Interviewer: The target is a T6SS immunity protein Tdi1 C-terminal domain-containing protein.

Target sequence: MTRTIGIDFSFTHPVDVSDTVHTLIKGGMTPLCDGALLYLIDEDGLFNWQKTSPSTLAEVLTEMGNRRWADRTVGMSLLFPGAERDFGGDLLFHPGRTCLSYAITINAKRLPNSIFCDMGWYLQRLVPSLEPLGLSEVETQDSP

Starting nanobody, numbered sequentially: EVQLVESGGGLVQAGGSLRLSCVASGITSGLGRAAWYRQPPGNERDWVATIISRKIKEADSVKGRFTVSRDNAKNTLYLQMNSLEPEDTATYYCWDFWRRIWGQGTLVTVSS

The two are predicted to dock like this:
Amino acid sequence: MTRTIGIDFSFTHPVDVSDTVHTLIKGGMTPLCDGALLYLIDEDGLFNWQKTSPSTLAEVLTEMGNRRWADRTVGMSLLFPGAERDFGGDLLFHPGRTCLSYAITINAKRLPNSIFCDMGWYLQRLVPSLEPLGLSEVETQDSP
Amino acid sequence: EVQLVESGGGLVQAGGSLRLSCVASGITSGLGRAAWYRQPPGNERDWVATIISRKIKEADSVKGRFTVSRDNAKNTLYLQMNSLEPEDTATYYCWDFWRRIWGQGTLVTVSS
């Protein structure tokens, strides 16, 4: 059974989708997953993720931020480059845009000799990027 | 395997109330990132409410009438629906964001 690992971020005001993703990329993350962008615009409520060319990043982020999706979930897979393999998972922007979730689903970085995630590693890199956007709460989960 | 099972739907007169339940089985961590959606007959699934950890957000169309809650000891998500209107008629589904699973749905019919 795969562990459930991730982080919820709450903000004092709605965040901009494009600004948030660009801020995280500037902070060292990559949107490239095996040469493609993986993203979600949940227009029909079926949560079908989509795959597209990296050259369309700006167009994808603009559409994810379109106000017609304001009460839908949007998301993008974002990874940290690794020496041997990239690791990370999915960033979700929930309706209202004051709560984001980062699901750590790919090659989770673990504490030495442990099944638990090295959550401090992720927080040290994510919080500084998100705090200027109005970050007010952080909650982590690492459970069976 | 993880499964979500909704219950509590039925026929109710306008102005009435129902409480829906979504029970998660096969997990020990509970429903930390979940939502209620509804699908009116012949339409797409519409967002009703989201609960992320302790934060709840409701769609404008149900704000003040519907309340989401969670009982982690029972791995159960609830939707309390008050002041029901015929436009609330739909199949209601719960969704688990991280596991990407839906329940089977429970039908709510609001008669005038």

Designer: All structures and binding effects here are computed predictions, not experimental measurements.

Interviewer: What does Arg33Leu do in the nanobody's CDR1?

Designer: It is predicted to bind far more weakly. Arginine forms a salt bridge with the target's Asp8 and a hydrogen bond with Gln141. Leucine can make neither and rests against the target's His94 instead. The starting design remains the template.

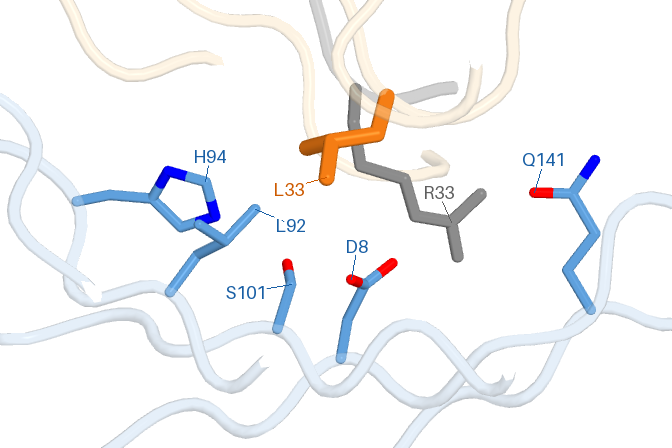
Arg33Leu, with the old side chain gray, the new one orange, and target residues including Asp8, His94 and Gln141 blue. Each close-up shows one of several predicted models, with close polar atoms joined by dashes; some don't hold up in repeat predictions, and the text doesn't count them.

Interviewer: And Arg33Lys/Arg99Lys?

Designer: Expect a weaker binder. Lys33 keeps the bonds to the target's Asp8 and Gln141, and Lys99 in CDR3 adds hydrogen bonds to Thr2 and Thr4. However, the binder's Phe97 and Trp98 lose some packing, which may outweigh that gain.

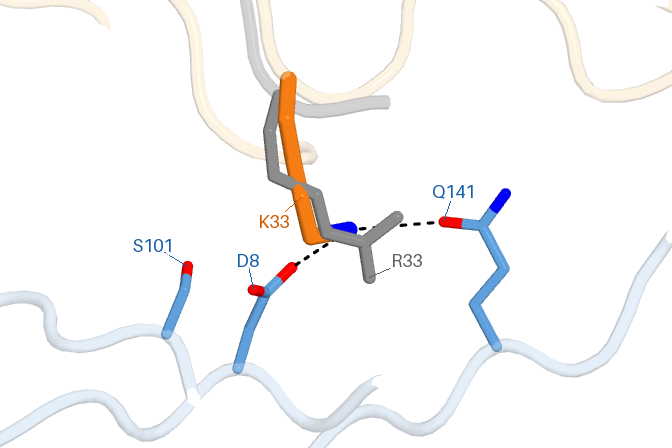
Arg33Lys near the target's Asp8, Ser101 and Gln141.

Interviewer: What about Thr28His/Ser53Asn?

Designer: The pair is predicted to be harmless, with no real gain. Either residue at 28 only grazes the target's Pro144. In CDR2, Asn53 trades serine's hydrogen bond to the target's Glu139 for one to Asp8. The template stays.

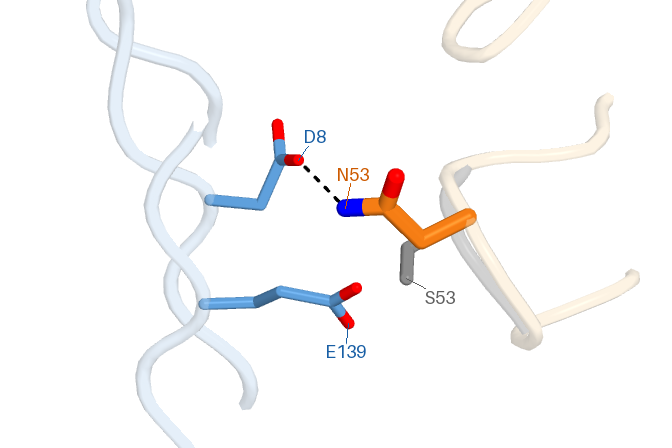
Ser53Asn beside the target's Asp8 and Glu139.

Interviewer: How does Arg33Val/Arg100Lys fare?

Designer: This mutant is much less likely to bind, by the model. Val33 gives up the bonds to the target's Asp8 and Gln141, while Lys100 loses arginine's contacts with Trp49 and Asp90. The binder's Lys55 also loses its salt bridge, so the cost cannot be assigned to either swap alone.

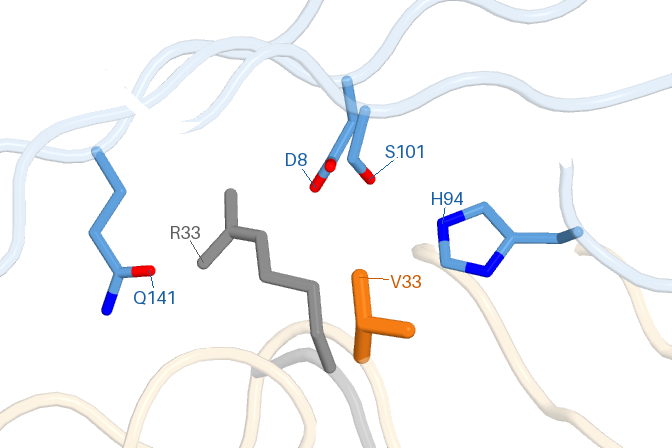
Arg33Val facing the target's Asp8, His94, Ser101 and Gln141.

Interviewer: What happens with Ile52Val/Ser53Arg in CDR2?

Designer: It is predicted to bind more tightly and becomes the template. Val52 keeps isoleucine's contacts with the target's Asp8 and His94 and adds Cys99. Where serine offered a hydrogen bond, Arg53 forms salt bridges with both Asp8 and Glu139. A long cation plausibly suits this acidic patch, though the swaps are not separated.

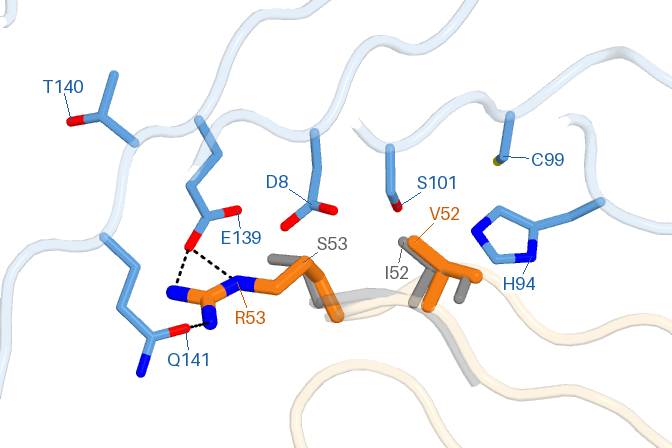
Ile52Val/Ser53Arg among the target's Asp8, His94, Cys99 and Glu139.

Interviewer: And Gly32Asn/Lys57Met/Trp98Tyr?

Designer: We expect a stronger binder, and all three carry forward. Asn32 hydrogen-bonds to the target's Gln141, where glycine had no steady contact. Met57 lies against Cys99, whereas lysine met Pro95. Tyr98 keeps tryptophan's contacts with Thr4, Gly6 and Ala103 on the target's strands and adds a hydrogen bond to the Tyr102 backbone. Any of these could contribute.

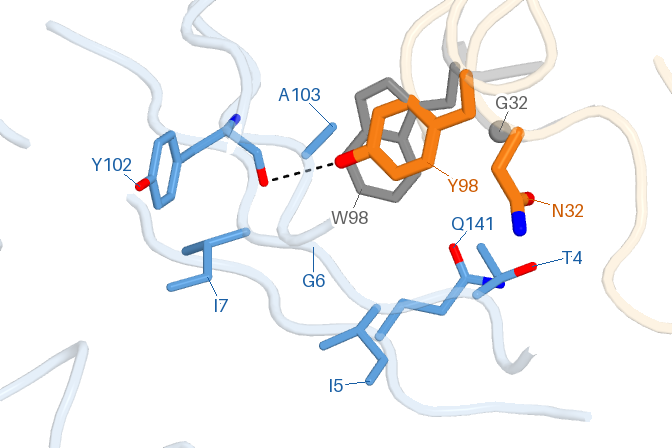
Trp98Tyr and Gly32Asn with the target's Thr4, Gly6, Tyr102, Ala103 and Gln141.

Interviewer: What does Arg54Met do?

Designer: That swap is predicted to be harmful. Arginine forms salt bridges with the target's Glu137 and Glu139, while methionine finds no lasting partner. Length without charge seems insufficient here.

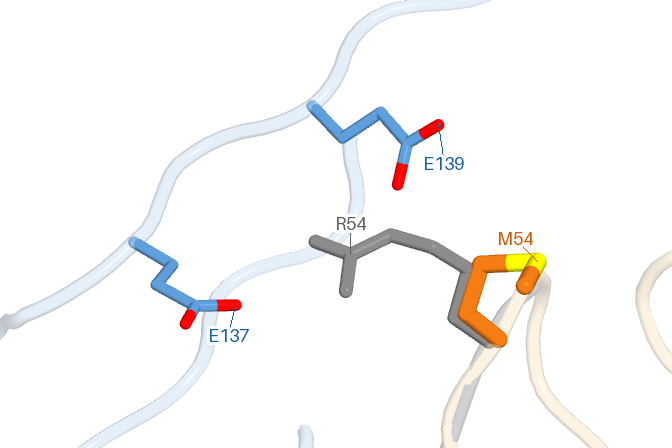
Arg54Met near the target's Glu137 and Glu139.

Interviewer: And Met57Leu?

Designer: The mutant is expected to be a weaker binder. Methionine reaches the target's Cys99, but leucine only brushes His94 and Pro95. Both are hydrophobic, so methionine's longer, more flexible chain probably matters.

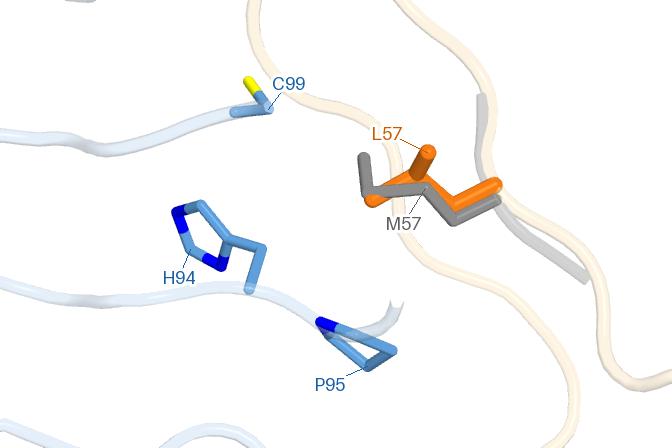
Met57Leu beside the target's His94, Pro95 and Cys99.

Interviewer: What about Arg100Lys alone?

Designer: Predicted binding is essentially unchanged. This time lysine keeps the salt bridge to the target's Asp90, though it loses the packing against Trp49. The charge appears to be what counts. Arginine stays in the template.

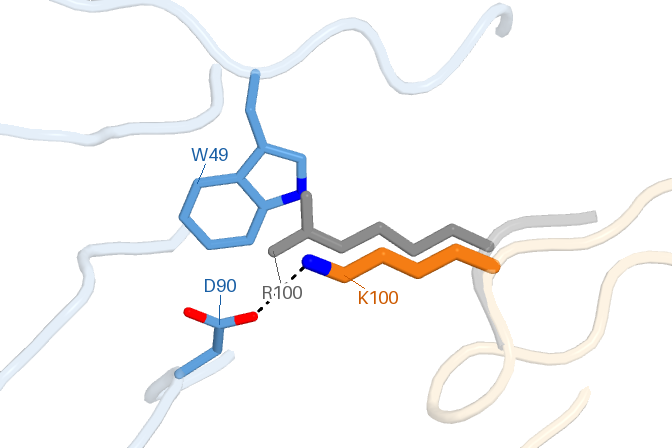
Arg100Lys with the target's Trp49 and Asp90.

Interviewer: How about Lys55His?

Designer: It is about as likely to bind, by the model. Histidine keeps contact with the target's Cys99 and replaces the Glu137 salt bridge with hydrogen bonds to Glu137 and Ser10, apparently an even trade. It is not carried forward.

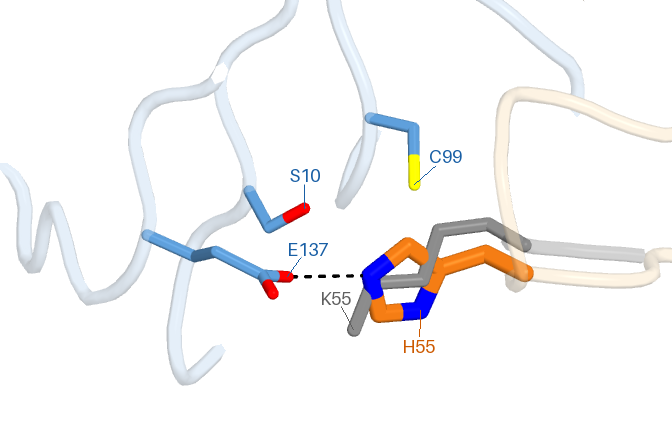
Lys55His near the target's Ser10, Cys99 and Glu137.

Interviewer: What follows from Asn32Asp/Arg33Glu/Lys55Asp?

Designer: Together they are predicted to be very harmful. Asp32 loses the hydrogen bond to the target's Gln141, Glu33 puts a negative charge beside Asp8 in place of a salt bridge, and Asp55 gives up the bridge to Glu137. Adding acids against an acidic surface is the likely problem.

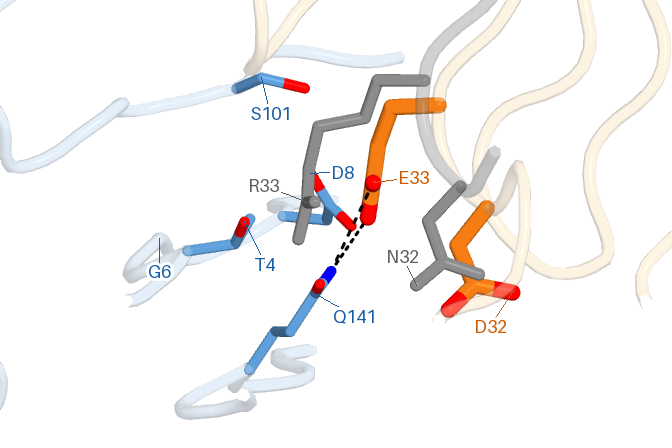
Arg33Glu and Asn32Asp near the target's Asp8, Ser101 and Gln141.

Interviewer: And Val52Tyr?

Designer: It is far less likely to bind, by the model, and no reliable binding arrangement emerges. Valine nestles among the target's Asp8, His94 and Cys99. An aromatic ring may simply not fit, although the uncertain structure cannot confirm that.

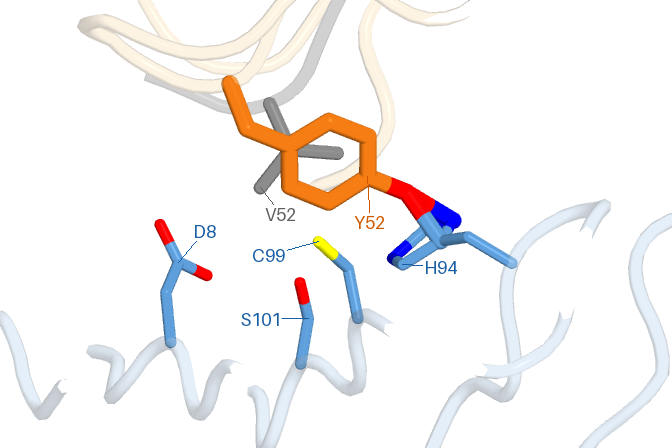
Val52Tyr with the target's Asp8, His94, Cys99 and Ser101.

Interviewer: What does Thr50Gln do in CDR2?

Designer: It is predicted to bind much more weakly. Threonine only skims the target's His94 and Pro95, whereas glutamine hydrogen-bonds to the first and leans against the second. The binder's Lys55 loses contact with the target's Cys99, but the contacts do not explain so large a drop.

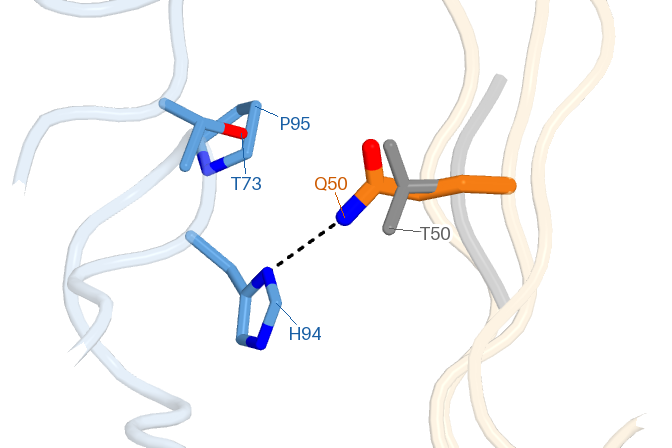
Thr50Gln near the target's Thr73, His94 and Pro95.

Interviewer: What about Arg33Val alone?

Designer: Here it is predicted to be helpful, and it joins the template. Valine drops arginine's bonds to the target's Asp8 and Gln141 and makes only light contact. Meanwhile, the binder's Tyr98 exchanges its bond to the target's Tyr102 for hydrogen bonds to Asp8 and the Ile7 backbone. The earlier mutants replacing Arg33 with a hydrophobic residue lacked both Arg53 and Tyr98. With Arg53 now pairing with Asp8, Arg33 may be dispensable, and removing it may give tyrosine room.

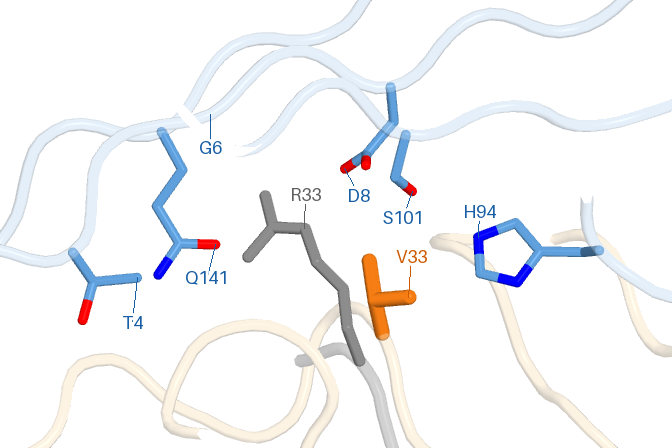
Arg33Val facing the target's Asp8, His94, Ser101 and Gln141.

Interviewer: And Phe97Trp in CDR3?

Designer: The swap is predicted to be harmless but no better. Tryptophan keeps phenylalanine's contacts with the target's Phe47, Thr73, Leu92 and His94 and also reaches Leu40. Lost packing at the binder's Arg45 and Met57 may offset that. Phenylalanine stays.

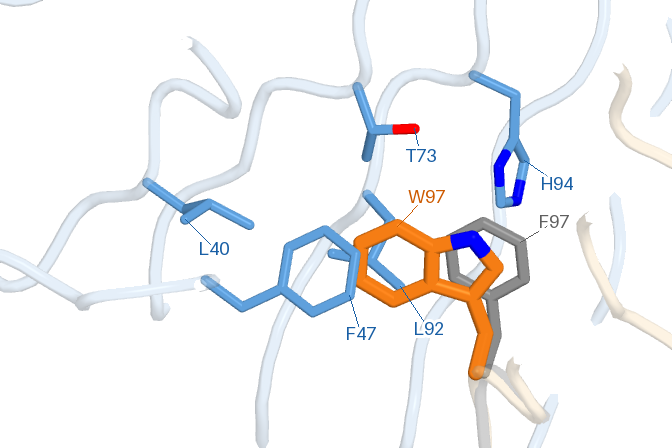
Phe97Trp among the target's Leu40, Phe47, Thr73, Leu92 and His94.

Interviewer: How does Val33Asn/Phe97His/Tyr98Trp fare?

Designer: We expect a much weaker binder. Asn33 gains hydrogen bonds to the target's Asp8 and Ser101, but His97 loses Thr73, and Trp98 lacks tyrosine's bonds to Ile7 and Asp8. A more polar ring may suit the largely hydrophobic site at 97 poorly, though no swap is isolated.

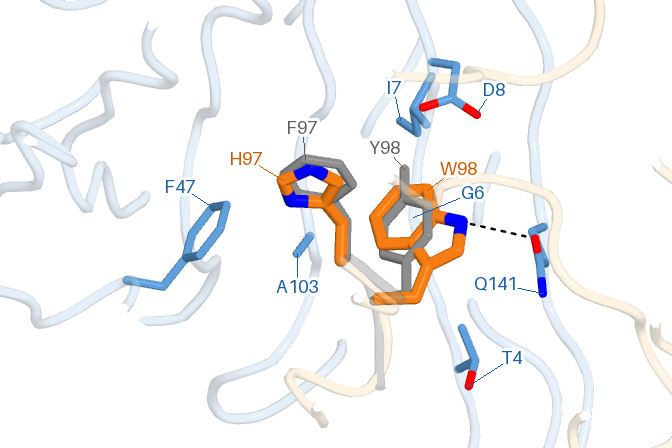
Tyr98Trp and Phe97His with the target's Gly6, Ile7, Asp8, Phe47 and Ala103.

Interviewer: And Arg53Val/Tyr98Lys?

Designer: Binding is predicted to be far weaker. Val53 still touches the target's Asp8 and Glu139 but loses the Asp8 salt bridge and a hydrogen bond to the Thr140 backbone. Lys98 makes its own bridge to Asp8, yet gives up Gly6, Ile7 and Ala103. Relocating the charge apparently cannot cover those losses.

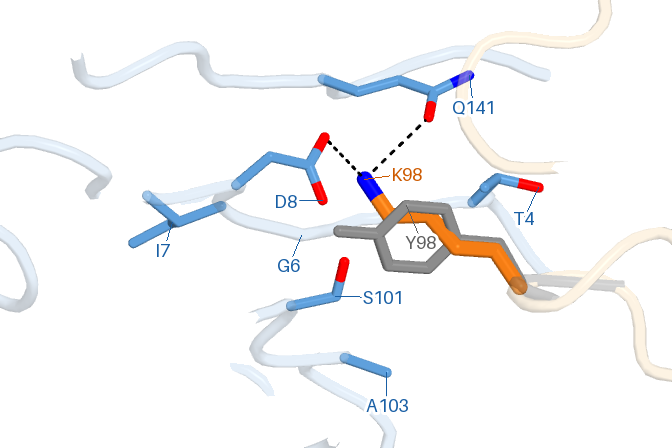
Tyr98Lys near the target's Thr4, Gly6, Ile7, Asp8 and Ala103.

Interviewer: What about Arg54Tyr/Tyr98Leu/Arg100Val?

Designer: The combination is predicted to be strongly harmful. Tyr54 hydrogen-bonds to the target's Glu137 but forfeits arginine's salt bridges. Leu98 retains only the contacts with Thr4 and Ala103, and Val100 loses Asp90. The losses probably add up.

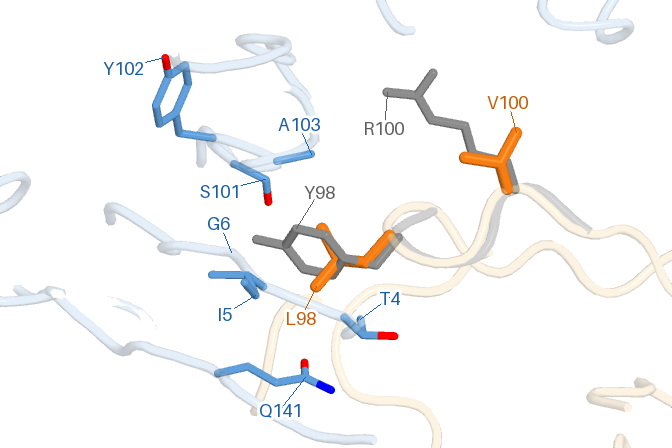
Tyr98Leu and Arg100Val, with target residues including Thr4, Gly6 and Ala103.

Interviewer: Which design comes out best overall?

Designer: The template carrying Gly32Asn/Arg33Val/Ile52Val/Ser53Arg/Lys57Met/Trp98Tyr. It is expected to be a far stronger binder than the start, and its modelled interface is confident.

Final sequence: EVQLVESGGGLVQAGGSLRLSCVASGITSGLNVAAWYRQPPGNERDWVATIVRRKIMEADSVKGRFTVSRDNAKNTLYLQMNSLEPEDTATYYCWDFYRRIWGQGTLVTVSS

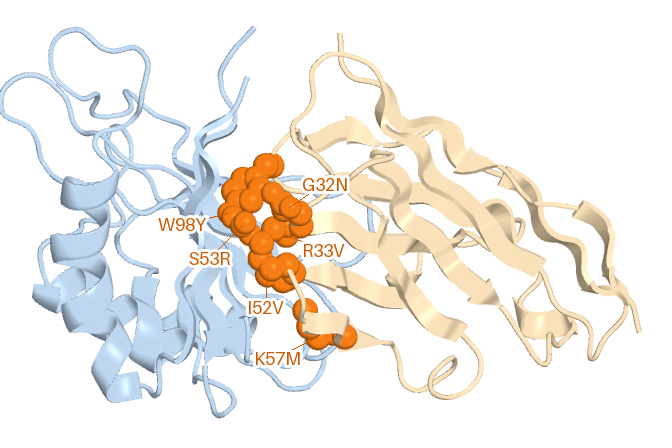
The whole final complex, with the target pale blue, the binder pale orange and side chains that differ from the start as orange spheres.

Interviewer: So what does this target want from a binder?

Designer: The predictions favor positive charge facing its acids: the binder's Arg53 at Asp8, Arg54 at Glu137 and Glu139, and arginine or lysine at 100 for Asp90. Binder position 55 accepts lysine or histidine beside Glu137.

They also favor aromatic rings in CDR3: phenylalanine or tryptophan at 97 against the target's Phe47, Leu92 and His94, and tyrosine at 98, lying across the strands and bonding to Ile7 and Asp8. The binder's Tyr37, Trp95 and Trp102, never varied, also meet the target's Phe47. Near the target's Cys99, a compact residue suits binder position 52 and methionine suits 57, while Asn32 offers a hydrogen bond to Gln141.

The predictions argue against adding acids opposite the acidic patch, stripping the charge from 54, or introducing tyrosine at 52 or glutamine at 50. Position 33 seems to depend on its neighbors: arginine is favored in the starting design, and valine once Arg53 and Tyr98 are there to engage the target's Asp8.